A nanobody against an MBL fold metallo-hydrolase

The target was an MBL fold metallo-hydrolase from an Acidobacteriota bacterium.

Target sequence: MIVTGDIFNSTSYPLIDVRAGGSVRGEIAALNNILDKTVSWRQEGGTMIIPGHGRLSNEWEVTEYRDMMVIIRDRVQAMMSKGATLQQVLAAKVSADYDARFGSNSGPWTTAMFIEAVYTSLKE

Starting nanobody, numbered sequentially along the chain: EVQLVESGGGLVQAGGSLRLFCAASGFRSSDYYMAWLRQAPGKRREWVALIAPLGITSYADSVKDRFTISRDNAKNTVSLQMNSLKPEDTAIYFCARRIGYIYDLWGQGTQVTVSS

In silico complex, binder last:
Amino acid sequence: MIVTGDIFNSTSYPLIDVRAGGSVRGEIAALNNILDKTVSWRQEGGTMIIPGHGRLSNEWEVTEYRDMMVIIRDRVQAMMSKGATLQQVLAAKVSADYDARFGSNSGPWTTAMFIEAVYTSLKE
Amino acid sequence: EVQLVESGGGLVQAGGSLRLFCAASGFRSSDYYMAWLRQAPGKRREWVALIAPLGITSYADSVKDRFTISRDNAKNTVSLQMNSLKPEDTAIYFCARRIGYIYDLWGQGTQVTVSS
């Protein structure tokens, strides 16, 4: 049984709150752990429920989400290592290729808030 | 002791403006996501506006372009400027601190009444 609601959402960027102990590195680690458990669960034997198309889609969706997080982390980190401010990172549109799938311009968790959270997480 | 205290509520005619204030004590509001929420009679509490630690803001669709959330770090206050008020904006307005997915600290609320 894998609970992914707080870690993975197929239509939104993850909520990362550094003050609550969240981090972009922690999000990636959690996604990797989900992927590792999925493989280990299938390898253990016993009674497995093998979903047809759903299993492949879910694994690929989680893999794509993890890869997206790694890519955005690396883009933001590269800009910050050159001294970029949050406003410069936002202006660079570092998540643009994912925004149609995961972004939002309204509500309590927008693309801009997600990028701010990534920036804050990496500012260590 | 950590607390939030709202002020600035009152009675205002439709089309008017009102500014709410939220005084934070016992913590720095600039370290947290701070929000305004509201609850109309007989309705669920709904989110209105949010300000992130570095100042990024967002709004519920129903108040976008009419309401502005802001923070004064020197006074440790969060404000909500409400313009073009409608009777539907009548509610108790709460200031809250968000940590992760939950609001862990709330003010007592301030009443805003918009008459037609």

All structures and changes in binding were computed predictions, not laboratory measurements.

The first candidate put arginine in place of Pro53 and methionine in place of Ile56, both in the nanobody's CDR2. It came out far behind the starting design in the prediction. Pro53 had only grazed the target's Glu116, whereas Ile56 had rested against Ala112, Met113 and Glu116 on a target helix. The candidate could not be placed reliably, and neither mutation could be blamed individually. The starting design remained the incumbent.

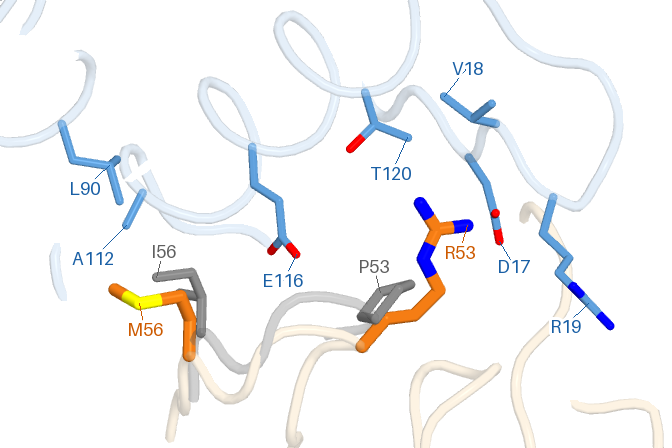
Arginine at 53 and methionine at 56 near the target's Arg19, Ala112 and Glu116, with old side chains gray, new ones orange and target residues blue. The close-ups each come from a single predicted structure, whose polar contacts are dashed; only those that persist from model to model count as bonds in the text.

With asparagine in place of Arg98 in CDR3, predicted affinity was much lower. The arginine had hydrogen-bonded to the backbone of the target's Pro108, a bond that the shorter asparagine probably could not reach. No dependable binding arrangement emerged.

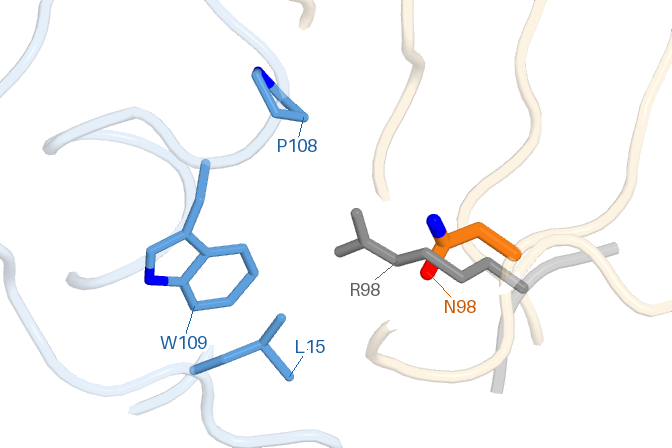
Asparagine in place of Arg98, with the target's Leu15, Pro108 and Trp109.

Histidine in place of Pro53, together with asparagine in place of Gly100 in CDR3, was predicted to diminish binding. The histidine lay against the target's Arg19, and position 100 kept its backbone hydrogen bond to the target's Asp17. However, the nanobody's Tyr32 lost its hold on Arg19, and its Ile99 left the target's Ala20. Those losses may have outweighed the new contact.

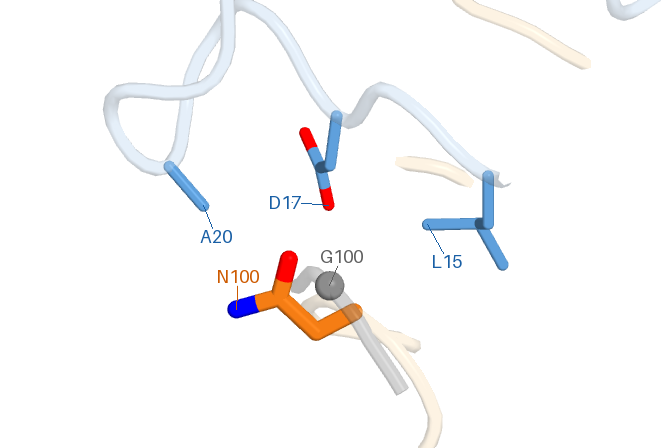
Asparagine in place of Gly100, with the target's Leu15, Asp17 and Ala20.

Phenylalanine in place of Leu54 in CDR2 was predicted to be highly damaging. The leucine had nestled among the target's Leu86, Glu116 and Tyr119, while its backbone hydrogen-bonded to Glu116. Phenylalanine preserved the hydrophobic character but left the complex uncertain, suggesting that a broad, flat ring did not fit there.

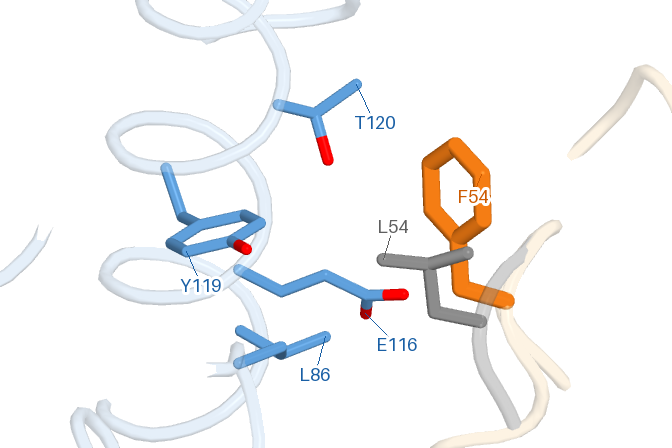
Phenylalanine in place of Leu54, with the target's Leu86, Glu116 and Tyr119.

A candidate with tryptophan in place of Asp31 and arginine in place of Tyr33, both in CDR1, was predicted to bind far more weakly. Asp31 had been at the fringe of the target's Arg19, while Tyr33 had lain against the target's Asp17 and Trp109. Losing that aromatic contact was a plausible cause, but so was the added bulk at 31, and no reliable structure was available to decide.

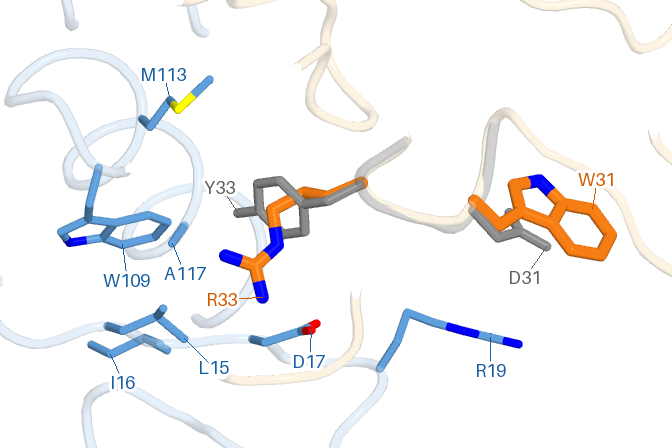
Tryptophan at 31 and arginine at 33, overlaid on the earlier design's pose, with the target's Asp17, Arg19 and Trp109.

Methionine in place of Leu54 also came out far behind in the prediction, with no trustworthy placement. Methionine is nonpolar and close to leucine in volume, but unbranched and more flexible. The site beside the target's Leu86 and Tyr119 therefore seemed to select for shape as well as size.

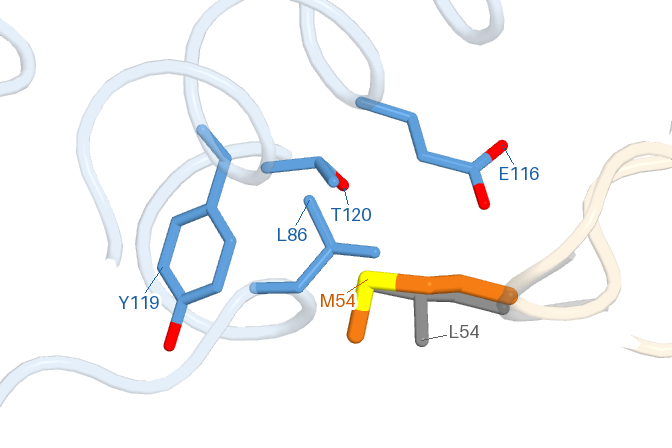
Methionine in place of Leu54, with the target's Leu86, Glu116 and Tyr119.

Predicted affinity was lower with histidine in place of Gly100. The backbone bond to the target's Asp17 survived and the ring reached the target's Leu15, but across the interface the nanobody's Leu54 lost touch with the target's Tyr119. A side chain at 100 may have shifted how the whole nanobody sat.

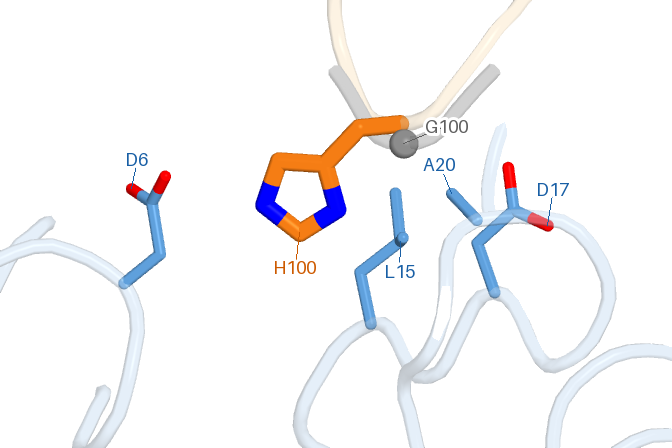
Histidine in place of Gly100, with the target's Leu15, Asp17 and Ala20.

Tyrosine in place of Leu54 was predicted to diminish binding sharply. Its hydroxyl could in principle have bonded to the target's Glu116, but no convincing complex formed in the model. As with phenylalanine, a ring appeared to be a poor substitute for the compact, branched leucine.

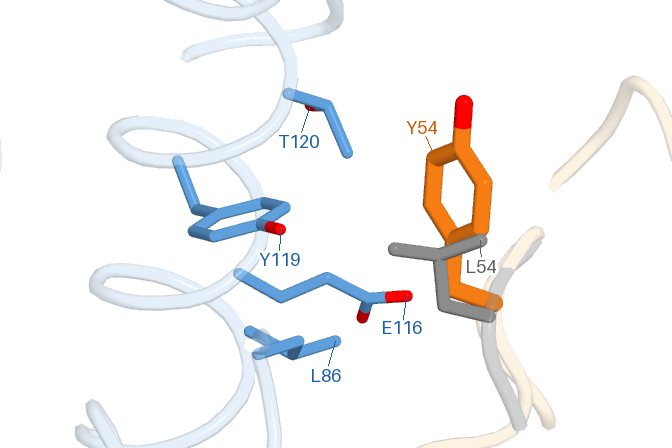
Tyrosine in place of Leu54, with the target's Leu86, Glu116 and Tyr119.

The next candidate carried tyrosine in place of Asp31 and, in CDR2, phenylalanine in place of Leu50. Its predicted affinity was far lower. Leu50 had sat against the target's Pro108 and Met113, where a larger side chain might have crowded the surfaces apart. The binding arrangement was unresolved, however, and the ring at 31 could equally have been responsible.

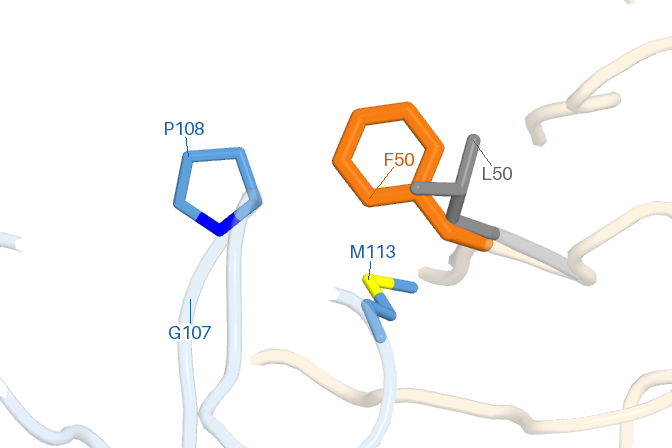
Phenylalanine in place of Leu50, with the target's Gly107, Pro108 and Met113.

Arginine in place of Ser58 and tryptophan in place of Tyr59, both in CDR2, were together predicted to be very damaging. The small serine had hydrogen-bonded to the backbone of the target's Gly107 and touched Met113, while Tyr59 had only brushed Gly107. The model found no secure fit, perhaps because so close an approach to the target loop left little room for larger residues.

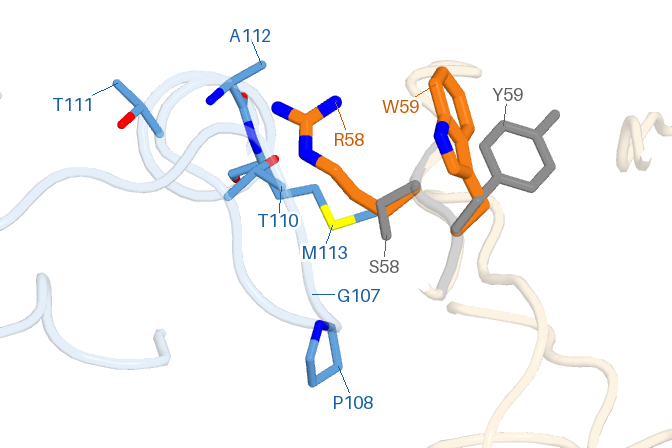
Arginine at 58 and tryptophan at 59, overlaid on the earlier design's pose, with the target's Gly107, Pro108 and Met113.

Arginine in place of Tyr32 in CDR1, combined with isoleucine in place of Leu50, was predicted to boost binding. Tyr32 had leaned on the target's Arg19 and hydrogen-bonded to it, and the new arginine bonded to that residue's backbone. Ile50 kept the target's Met113 but gave up Pro108. Elsewhere, the nanobody's Asp31 gained a salt bridge with Arg19 and its Tyr101 a hydrogen bond to the target's Asn9, while its Ser58 and Ile99 lost contact with Met113 and Ala20, respectively. The polar gains may have outweighed the lost packing. Both mutations were carried forward in the new incumbent.

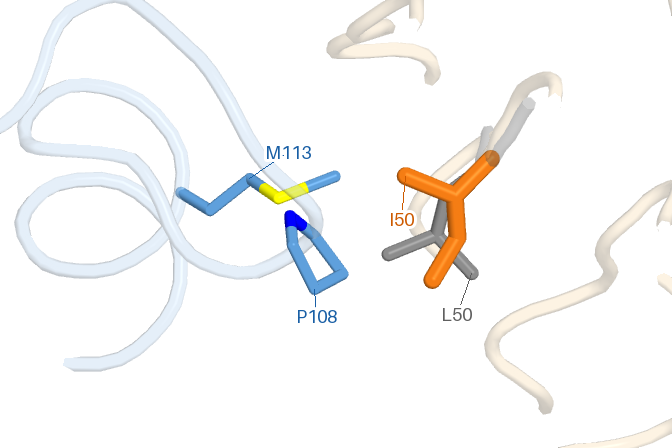
Isoleucine in place of Leu50, with the target's Pro108 and Met113.

With serine in place of Asp31 and phenylalanine in place of Arg32, the nanobody was predicted to bind more weakly than this incumbent. Serine could not form the salt bridge, and phenylalanine lay against the target's Arg19 without bonding to its backbone. The nanobody's Ile99 regained Ala20, but its Tyr101 lost the bond to Asn9. Nonpolar contact apparently did not replace the polar interactions.

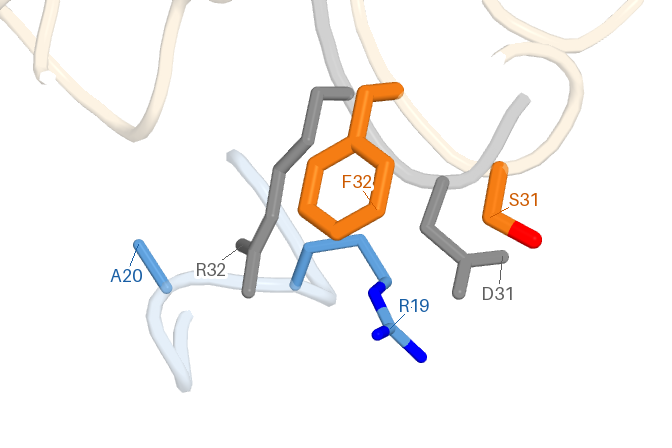
Serine at 31 and phenylalanine at 32, with the target's Arg19 and Ala20.

Tyrosine in place of Ile50 and asparagine in place of Leu54 together came out far behind in the prediction, and the candidate's position on the target was unclear. One mutation brought a large ring to the target's Met113, and the other put a polar amide where leucine had met the target's Leu86. Either could have spoiled the fit.

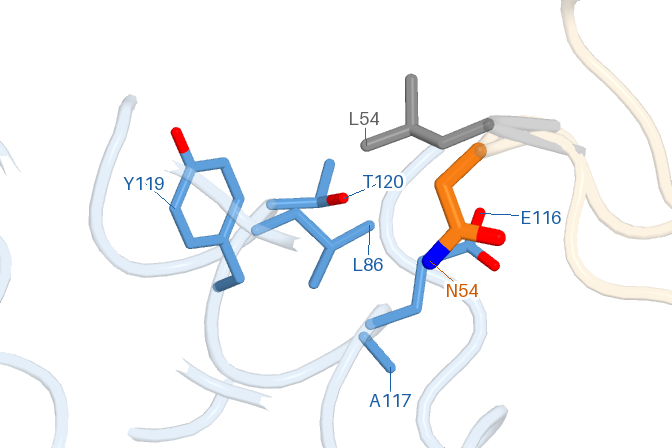
Asparagine in place of Leu54, overlaid on the earlier design's pose, with the target's Leu86, Glu116 and Tyr119.

When tyrosine was restored in place of Arg32, predicted affinity was lower. The tyrosine made no lasting contact with the target, and the return of the nanobody's Ile99 to the target's Ala20 did not compensate. This reversal isolated Arg32 as beneficial alongside Ile50, probably through its bond to the backbone of Arg19. The isoleucine's own contribution remained unknown.

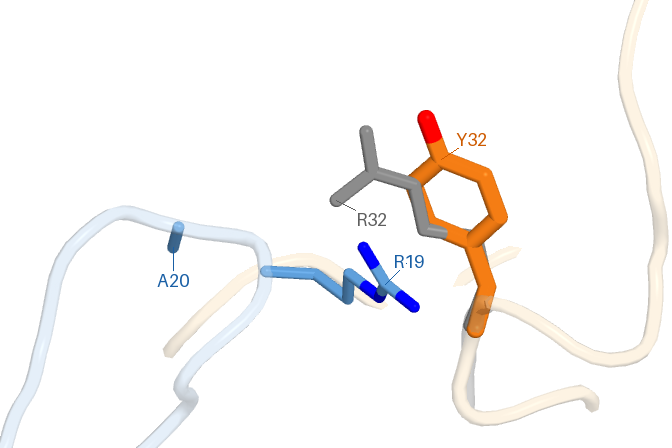
Tyrosine in place of Arg32, with the target's Arg19 and Ala20.

Leucine in place of Arg98 was predicted to be severely damaging. It lost the bond to the backbone of the target's Pro108 and only skimmed Leu15 and Asp17. New contacts did appear: the nanobody's Ile50 met Pro108, and its Tyr101 bonded to the backbones of the target's Asp6 and Leu15. That these brought no rescue suggested, with the asparagine result, that position 98 needed a long hydrogen-bond donor.

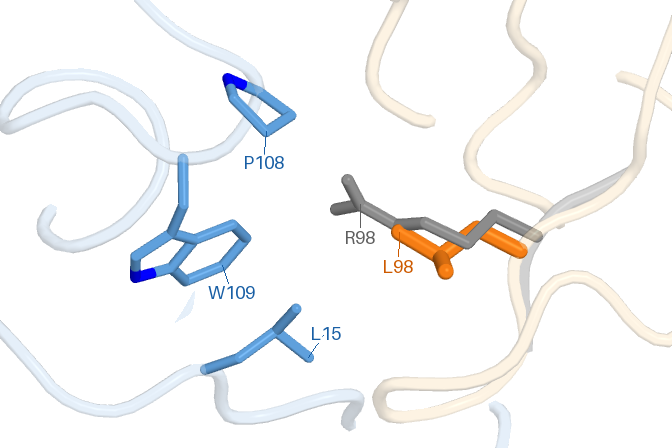
Leucine in place of Arg98, with the target's Leu15, Pro108 and Trp109.

A candidate with arginine in place of Tyr101 in CDR3 was predicted to bind more tightly. The tyrosine had touched the target's Asp6, Leu15 and His53 and hydrogen-bonded to Asn9. Arginine retained the contact with Leu15 and formed a salt bridge with Asp6. Matching the target's negative charge seemed worth more than the ring's wider spread of contacts, and this candidate became the incumbent.

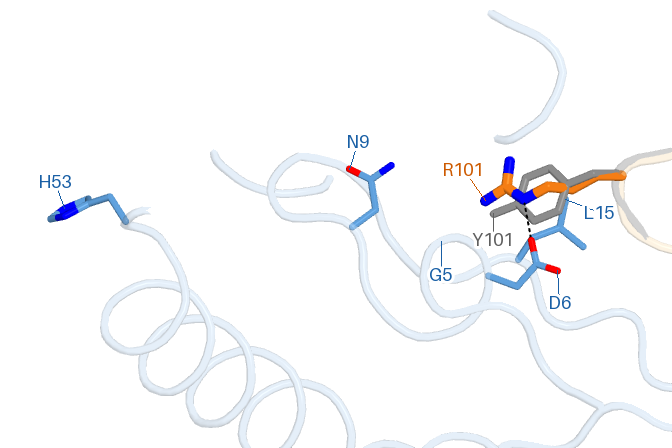
Arginine in place of Tyr101, with the target's Asp6, Asn9, Leu15 and His53.

Threonine in place of Ala52 in CDR2 was predicted to be advantageous. Alanine had scarcely reached the target's Met113 and Glu116, whereas threonine fitted against both and hydrogen-bonded to the glutamate. Its methyl and hydroxyl groups appeared well matched to these nonpolar and acidic neighbors. The nanobody's Tyr33 also gained contact with Met113, while its Ile56 lost it. Thr52 joined the incumbent.

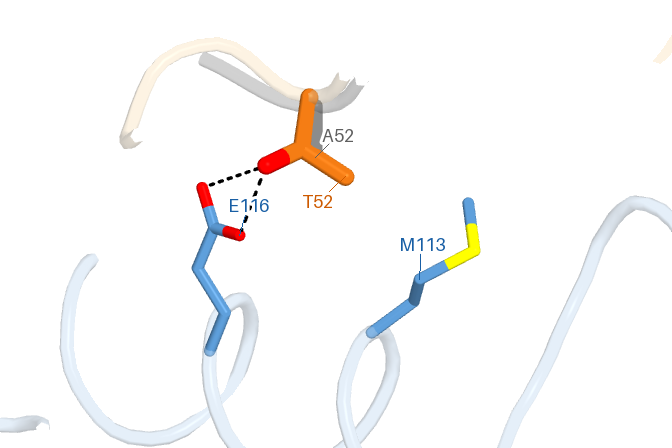
Threonine in place of Ala52, with the target's Met113 and Glu116.

Serine in place of Tyr33 came out behind in the prediction. The tyrosine had spanned the target's Asp17, Trp109 and Met113, and serine made no persistent contact with any of them. The hydroxyl alone was evidently insufficient without the ring's reach and surface.

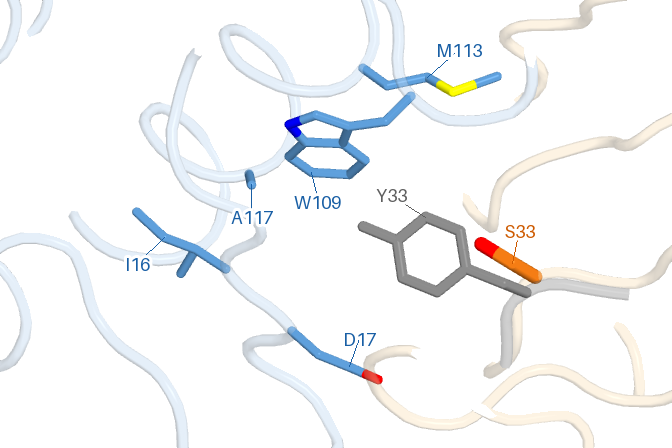
Serine in place of Tyr33, with the target's Asp17, Trp109 and Met113.

Leucine in place of Arg32 was predicted to diminish binding. It made only glancing contact with the target's Arg19, and its side chain could not donate a hydrogen bond to that backbone. Like tyrosine, it seemed unable to supply arginine's polar reach.

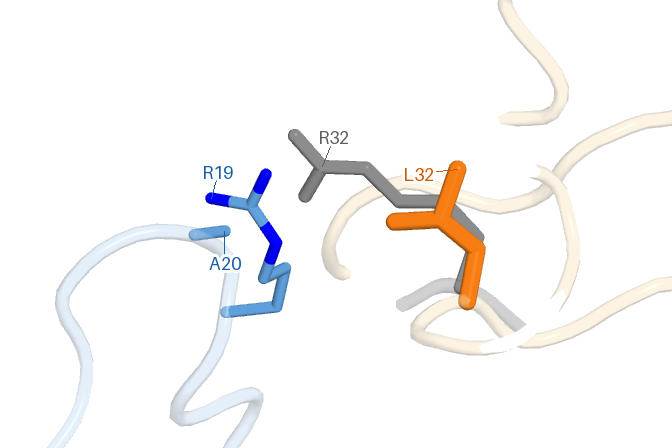
Leucine in place of Arg32, with the target's Arg19 and Ala20.

The best design overall was therefore the incumbent carrying Arg32, Ile50, Thr52 and Arg101. It came out far ahead of the starting nanobody in the prediction, with a confidently modelled interface.

Final nanobody: EVQLVESGGGLVQAGGSLRLFCAASGFRSSDRYMAWLRQAPGKRREWVAIITPLGITSYADSVKDRFTISRDNAKNTVSLQMNSLKPEDTAIYFCARRIGRIYDLWGQGTQVTVSS

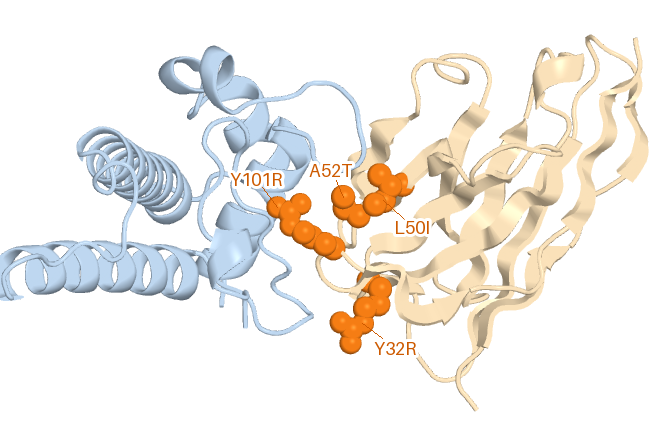
The final complex, with the target pale blue, the nanobody pale orange and the side chains that differ from the start as orange spheres.

Along the target's loops, the predictions favored long polar side chains able to reach the backbone: the nanobody's Arg98 for Pro108 and its Arg32 for Arg19. They also favored complementary charges, with the nanobody's Arg101 facing the target's Asp6 and its Asp31 facing Arg19, although Asp31 was never changed alone. Glycine was preferred at 100, where the nanobody's backbone bonded to the target's Asp17. The nanobody's Ser58 and framework Trp47 completed the contact with the loop at Gly107.

Against the target's helices, the predictions favored compact, branched side chains: leucine at 54 for Leu86 and Glu116, and threonine at 52 for Met113 and Glu116, supported by isoleucines at 50 and 56. The ring of the nanobody's Tyr33 linked this patch to the target's Asp17 and Trp109. The mutations to avoid, by these predictions, were rings or methionine at 54, shorter uncharged residues at 98, tyrosine or leucine at 32, serine at 33 and histidine at 100. Added bulk at 31, 50, 53, 58 and 59 was suspect too, but had been tried only in paired mutations.